The target is the NAD(+)--arginine ADP-ribosyltransferase EFV from Macrococcus, or possibly one domain of it: MNFRDISLLIDMLIGLLENAIHLSFKSHVKNITNVINSVLATYDNDRATKYIELEQLKLEIKRLNTEHYKVIQDSIEQYKVLSYIHTKTPSEFLLSQMTGDDVKSSIGNYDELLKHLDSEVDEYKLSTIVNNHINKLTDELSGVVTSNALNDIDNKQTLQAVEHTVDKYKRHAQNLANLETGKAQSQANIDIDEENKEKYKLRKIWISQRDKRVRETHIILDATEADKDGLFHSKPTKAKGLAPRMMKGALAMKENAGCRCSIGYRINGVELQQMDKNHMSKEHQVLYERTKFDRYQMWLDKVSENIHPAYYEQLSKGIDWDRKQMLKKKKNTVRDDATKFKEMLENGFHKKADGSWGY

The starting design is an 89-residue minibinder: SEKKEVFSEIYLLLVEAFLRVVKRLVDEGEPPEQSPNFSSYLKEEIRRVFESRRVDERVIEFLDERVDDMNFEIFVLFLLIFYELIEED

The two are predicted to dock like this:
């Protein structure tokens, strides 16, 4: 096990969330355009009730947006908890291997974690940010539809503008999801540092992705230690904070937005860095195939503290044997299973008139 | 297309089941990537979610047979690959 494996799975989890948001917004834009189109099909500027009709449309748009964003918020919250746990527990296990101690702490239950991972400042609470997105999207959609309807703009042009507006807010939601999940990852590293820094003389180190997309201020921060108070300092913006995506100051959003940086550690001058991530996204699946049996070995290493050493050796040999057998079976991959699943659904699977799903 | 909408809905049901497993394991104090219960909970939550949406038993049985060998990381990869396949045209 190494920090690259931990970081890779976090990137995969962020990908799952962004994919779910994209698909959810595709469904949402269809629902929004259907409602708008149904009103516009019978709309008439000469009608005495036109402003009431447009206001009723705004209320329905807000209802749909509110319902949609509750699903988005719930998903972000769940992935925050998952990102925290998957960062904290494997990192503590790795530190245990390095120190020879049992580096472990209580994580708490789901609701306690969710509260721990949210902002204490009302303005920055996830629920507040989501509500602002709901209101802004509602106002922009209602404004476009109302202005275009009153000015006799072609309905097709109006629906295209609606689709563009919803797509903008999809990107805002994906950016929010990325930032919030990344902050949960950062909080796990902050907690590890706070819990262990005095016992092991542990120091946080800023680790950038080291690719051409890394912003200049984070190239400067790369491989630097936090100060004695655990703070990183970005001199160009004067922002400071305990971790990537958690920088504070007047220009802190320039540091936090779209940040993909992580934390490594130094123990008594020995640096434990995450691997360079600049090639990881294009080779994600190749990396998985090469390291999947190392992941099984990491799982065995996690349980070894609770088993007799001779039994641990037997399990490790069993994993090595299974690895050899799977390498001989080139065609038995996760992609094969996903392909067969898609093929099964392609052959007539659909939503039936009674609402069930089948053939 | 209609096929893409079917694929997207099934993908979202799989994600829902996955997140239900995560919540159960967290509430039990088990990190999801280390839990020996992940596969069995995943089978249970897939069946629960898919049956509540009245999804054909053949789909549930297909997944049931394959998730026995899937730990947390393998199922996450399955979801990512399935998404890529359904977004290809």

The site is mostly helical. On one side, the binder's helices 1 and 4 lie against target residues including Met12, Leu16, Leu23 and Leu82, and a binder loop reaches His86 and Thr89. On the other, helices 1, 3 and 4 gather around the target's Phe341 and Leu345, beside a strand carrying Trp357. All structures and effects on binding described here are computed from models, not measured.

The first candidate carries Lys3Asn and is predicted to be neutral. Lys3, in helix 1, only grazes the target's Glu346, and asparagine does the same, so little seems to depend on this side chain. Some contacts appear at the distant binder loop around Glu33, without a net benefit. The starting design remains the current lead.

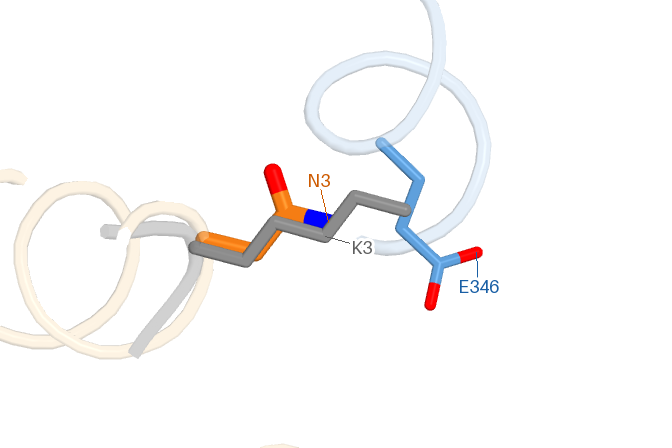
Lys3Asn beside Glu346, with the old side chain in gray, the new one in orange and the target's residues in blue. Only one of the repeated predictions is pictured each time, with dashes for its possible hydrogen bonds; the description keeps to bonds found in a majority of the models.

With Leu80Val, in helix 4, the modelled interface deteriorates. Leucine rests against the target's Met12 and Leu16, whereas valine reaches only Leu16. Both are hydrophobic, so the likely problem is length, although valine is also less suited to a helix. Leu80 stays.

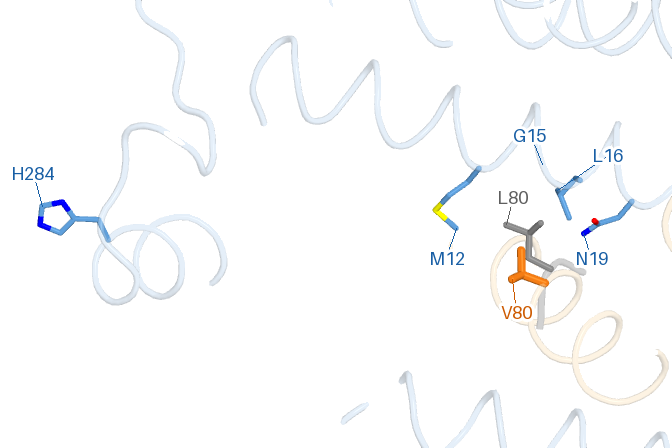
Leu80Val with the target's Met12, Gly15, Leu16 and Asn19.

Ser8Tyr, in helix 1, leaves the prediction about level. The small serine sits against the target's Leu23, but tyrosine finds no stable partner and the binder shifts. Helix 1 loses contacts with the target's Ala20 and Leu23 and its salt bridge to Lys30, while helix 4 gains contacts with Lys331 and Lys342. These changes may roughly cancel, and the mutation is not kept.

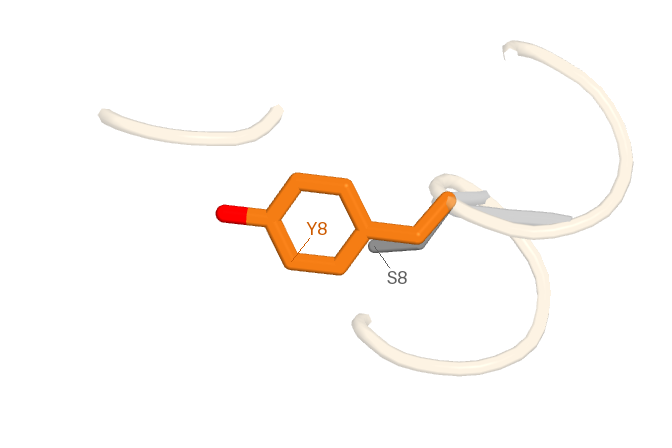
Ser8Tyr, with the old binder laid onto the new pose and no target residue close enough to draw.

Tyr83Gln comes out behind in the prediction. The tyrosine in helix 4 lies against the target's Asn19 and Leu23, and glutamine holds neither. The binder's Val76 and Leu79 also lose touch with the target's Leu13 and Leu16, respectively. The broad ring probably helps seat this stretch of helix in a way that a flexible polar side chain cannot, and it is retained.

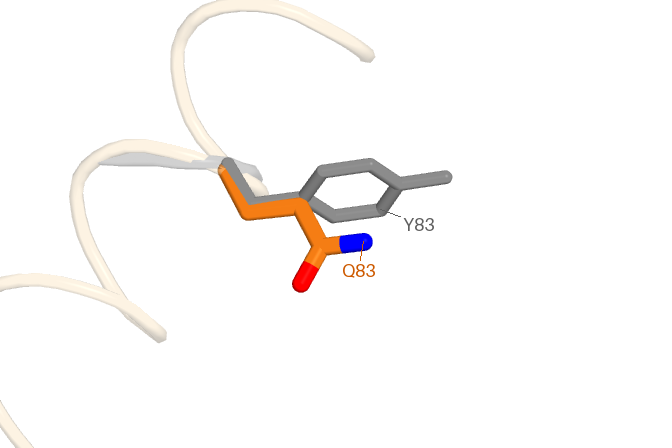
Tyr83Gln, with the old binder laid onto the new pose and no target residue near enough to show.

Phe62Ile, in helix 3, gives a predicted loss. Phenylalanine spans the target's Lys340, Phe341 and Met344, while isoleucine touches only Met344. Contacts elsewhere are both made and broken, but the simplest reading is that a compact, branched side chain cannot cover what the ring did. The current lead is unchanged.

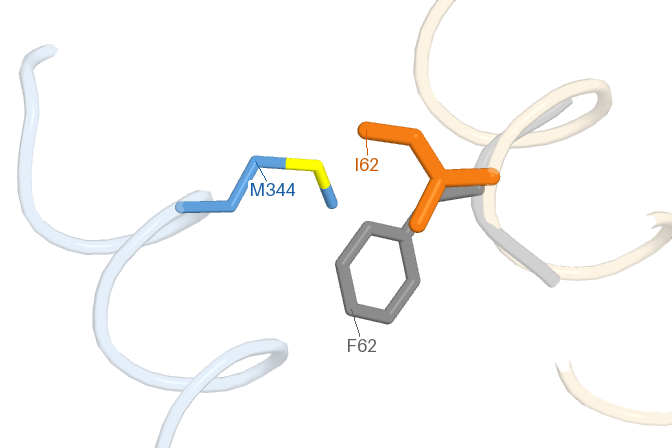
Phe62Ile beside the target's Met344, with the old binder laid onto the new pose.

Asn71Ile is predicted to be strongly deleterious, and the variant cannot be placed on the target with confidence. Asn71 lies in the loop before helix 4 and has no persistent target contact, so the contacts do not explain the result. Asparagine often caps helices or adopts turn conformations that isoleucine disfavors, and such a role is possible here. The mutation is dropped.

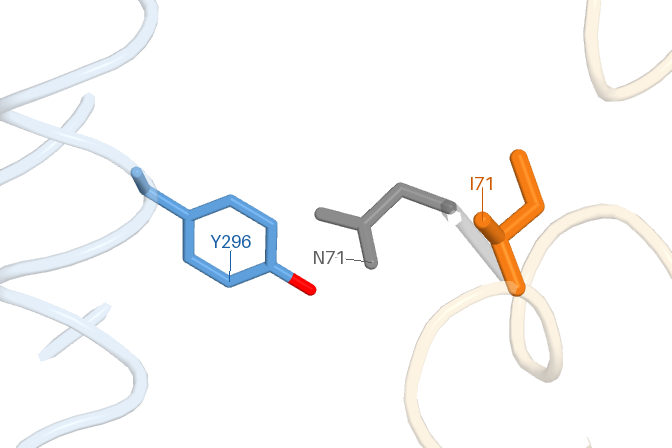
Asn71Ile near the target's Tyr296, with the variant laid onto the earlier design's pose.

With Val6Glu, in helix 1, the modelled interface improves. Valine touches the target's Phe349 and Trp357. Glutamate keeps Trp357, exchanges Phe349 for His350 and forms a hydrogen bond to the backbone of Lys351. It probably suits this strand because its carbon chain can lie against rings while its tip accepts a hydrogen bond. The binder's Lys3 also gains hydrogen bonds to the target backbone at Leu345 and Phe349, though Val59 loses contact with the target's Met344. This candidate becomes the current lead.

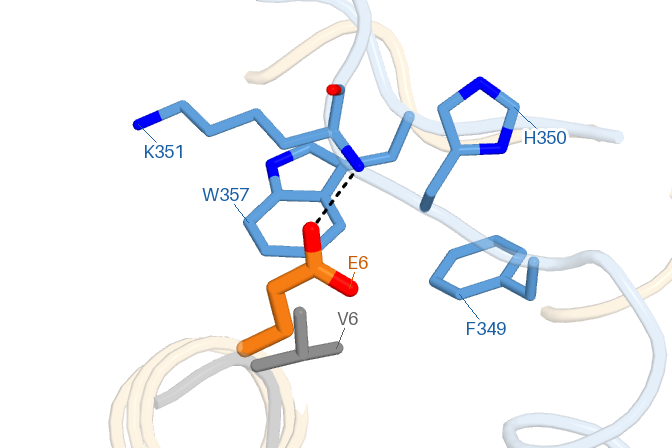
Val6Glu with the target's Phe349, His350, Lys351 and Trp357.

Ile81Val, in helix 4, makes little predicted difference. Both side chains meet the target's Val334 and Arg335, and valine gives up Met298 and Ala338 while picking up Lys331. Unlike position 80, this one seems to tolerate shortening, perhaps because another partner is within reach. The current lead keeps isoleucine.

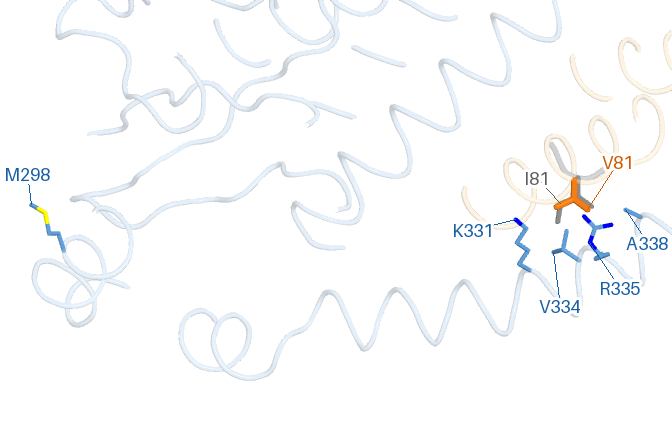
Ile81Val among the target's Met298, Lys331, Val334, Arg335 and Ala338.

Pro32Val, in the loop after helix 1, is predicted to be deleterious. Proline merely brushes the target's Ile85, whereas valine packs against it, and the binder's Tyr83 gains a contact with the target's His22. However, the neighboring Pro31 comes away from the target's Thr89. Proline's rigid backbone may hold the loop in a shape worth more than the added packing, and Pro32 stays.

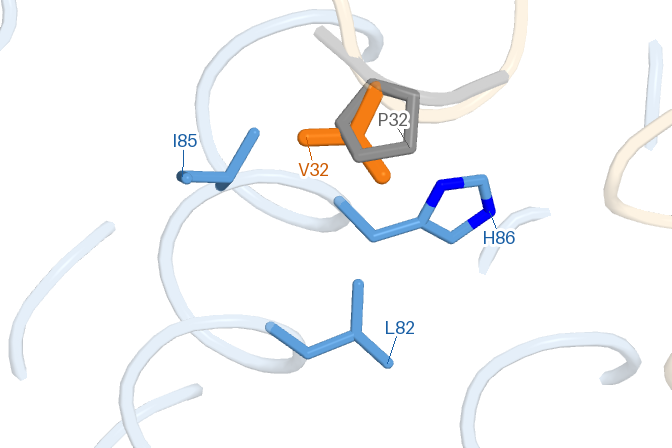
Pro32Val with the target's Leu82, Ile85 and His86.

One residue along, Glu33Leu brings a predicted gain. In the current lead, glutamate touches and hydrogen-bonds to the target's His86. Leucine still contacts that histidine, hydrogen-bonds to it through the backbone, and also reaches the target's Met1 and Leu9. These nonpolar neighbors probably suit leucine better than a charged group. Although the binder's Val76 loses contact with the target's Leu13, the mutation is carried forward.

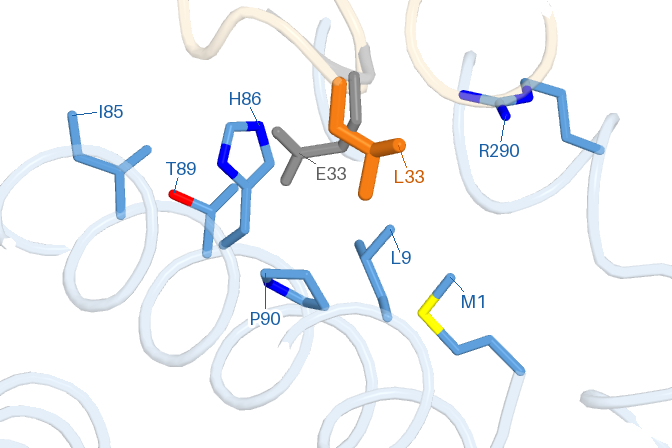
Glu33Leu with target residues including Met1, Leu9, His86 and Pro90.

Glu5Gln and Leu19Met, made together in helix 1, are predicted to be neutral as a pair. At position 5, a salt bridge to the target's Lys30 becomes a hydrogen bond. At position 19, methionine lies against the target's Gln78 and Tyr79 just as leucine does. Both look conservative, although small opposing effects cannot be excluded. Neither is kept.

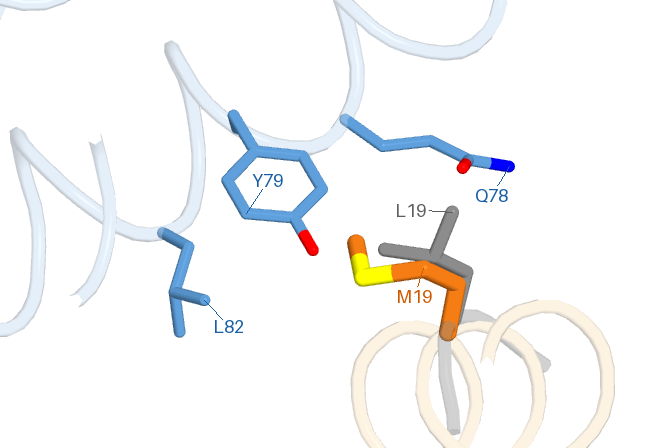
Leu19Met with the target's Gln78, Tyr79 and Leu82.

The candidate with Pro31Thr comes out ahead in the prediction. Proline in this loop position touches the target's Thr89. Threonine keeps that contact, adds a hydrogen bond to it and reaches His86, while the binder's Val26 loses contact with the target's Val81. The hydroxyl, a polar partner that proline cannot offer, plausibly accounts for the gain. Thr31 joins the current lead.

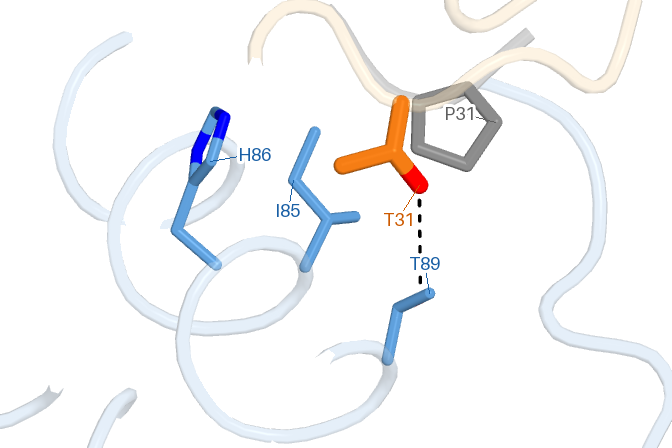
Pro31Thr with the target's Ile85, His86 and Thr89.

When Lys23Arg and Ile74Glu are combined, the modelled interface improves. In helix 1, arginine preserves lysine's contact with the target's Tyr110 and adds a salt bridge to Asp111, which suits its longer reach. In helix 4, isoleucine touches the target's Lys330, whereas glutamate lies against Val334. Elsewhere, the binder's Leu14 gains contact with the target's Phe341, but Ile81 leaves Val334, Glu87 loses its salt bridge to Lys26, and Glu30 comes close to the like-charged Glu283 of the target. Neither mutation is tested alone, so the credit cannot be divided. Both are kept.

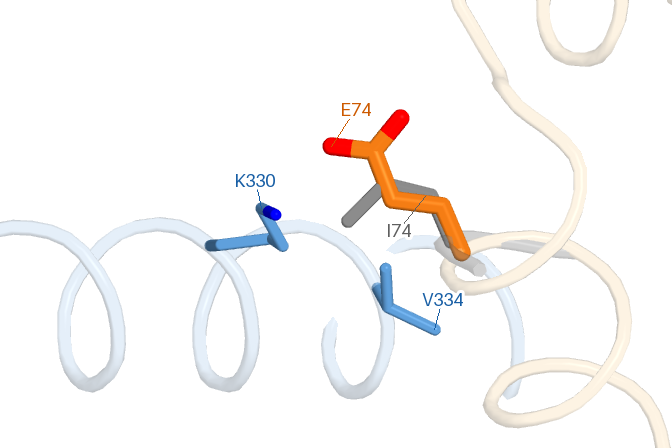
Ile74Glu with the target's Lys330 and Val334.

That candidate is the best overall. It carries Val6Glu, Lys23Arg, Pro31Thr, Glu33Leu and Ile74Glu, has a confidently modelled interface, and comes out far ahead of the starting design in the prediction.

Its sequence is: SEKKEEFSEIYLLLVEAFLRVVRRLVDEGETPLQSPNFSSYLKEEIRRVFESRRVDERVIEFLDERVDDMNFEEFVLFLLIFYELIEED

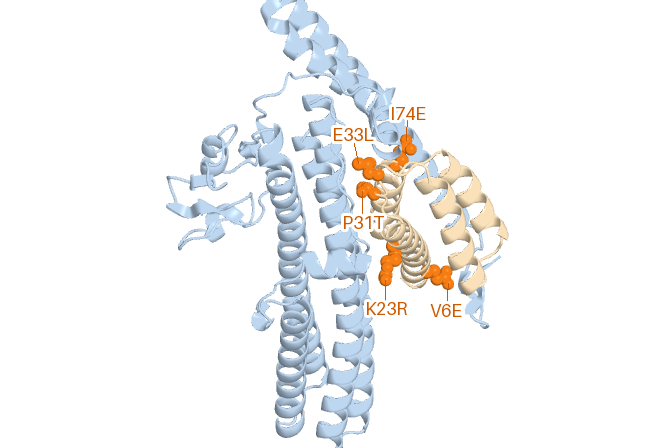
The whole final complex, with the target in pale blue, the binder in pale orange and the side chains that differ from the start as orange spheres.

Against this target, the predictions favor a broad hydrophobic core with well-placed polar groups around it. The binder's Phe7, Ile10, Phe62, Phe78 and Phe82 cover the target helix bearing Phe341 and Leu345, while Val76, Leu77, Leu80 and Tyr83 cover the one bearing Met12, Leu16 and Leu23. Among the core positions tested, the models prefer aromatic rings at 62 and 83 and the reach of leucine at 80, while 81 accepts isoleucine or valine.

Around that core, they favor glutamate at 6 for the target backbone at Lys351, a small hydrogen-bonding side chain at 31 for Thr89, and a hydrophobic one at 33 for Met1 and Leu9. Arginine at 23, facing the target's Asp111, and glutamate at 74 are supported only as a pair. The binder's Arg54 and Asp56 also make backbone hydrogen bonds with the target's Trp357, though neither is varied here. The predictions argue against trimming the side chains at 62, 80 and 83, and against putting branched hydrophobic residues in place of Pro32 or Asn71, which may shape their loops in ways that target contacts alone do not reveal.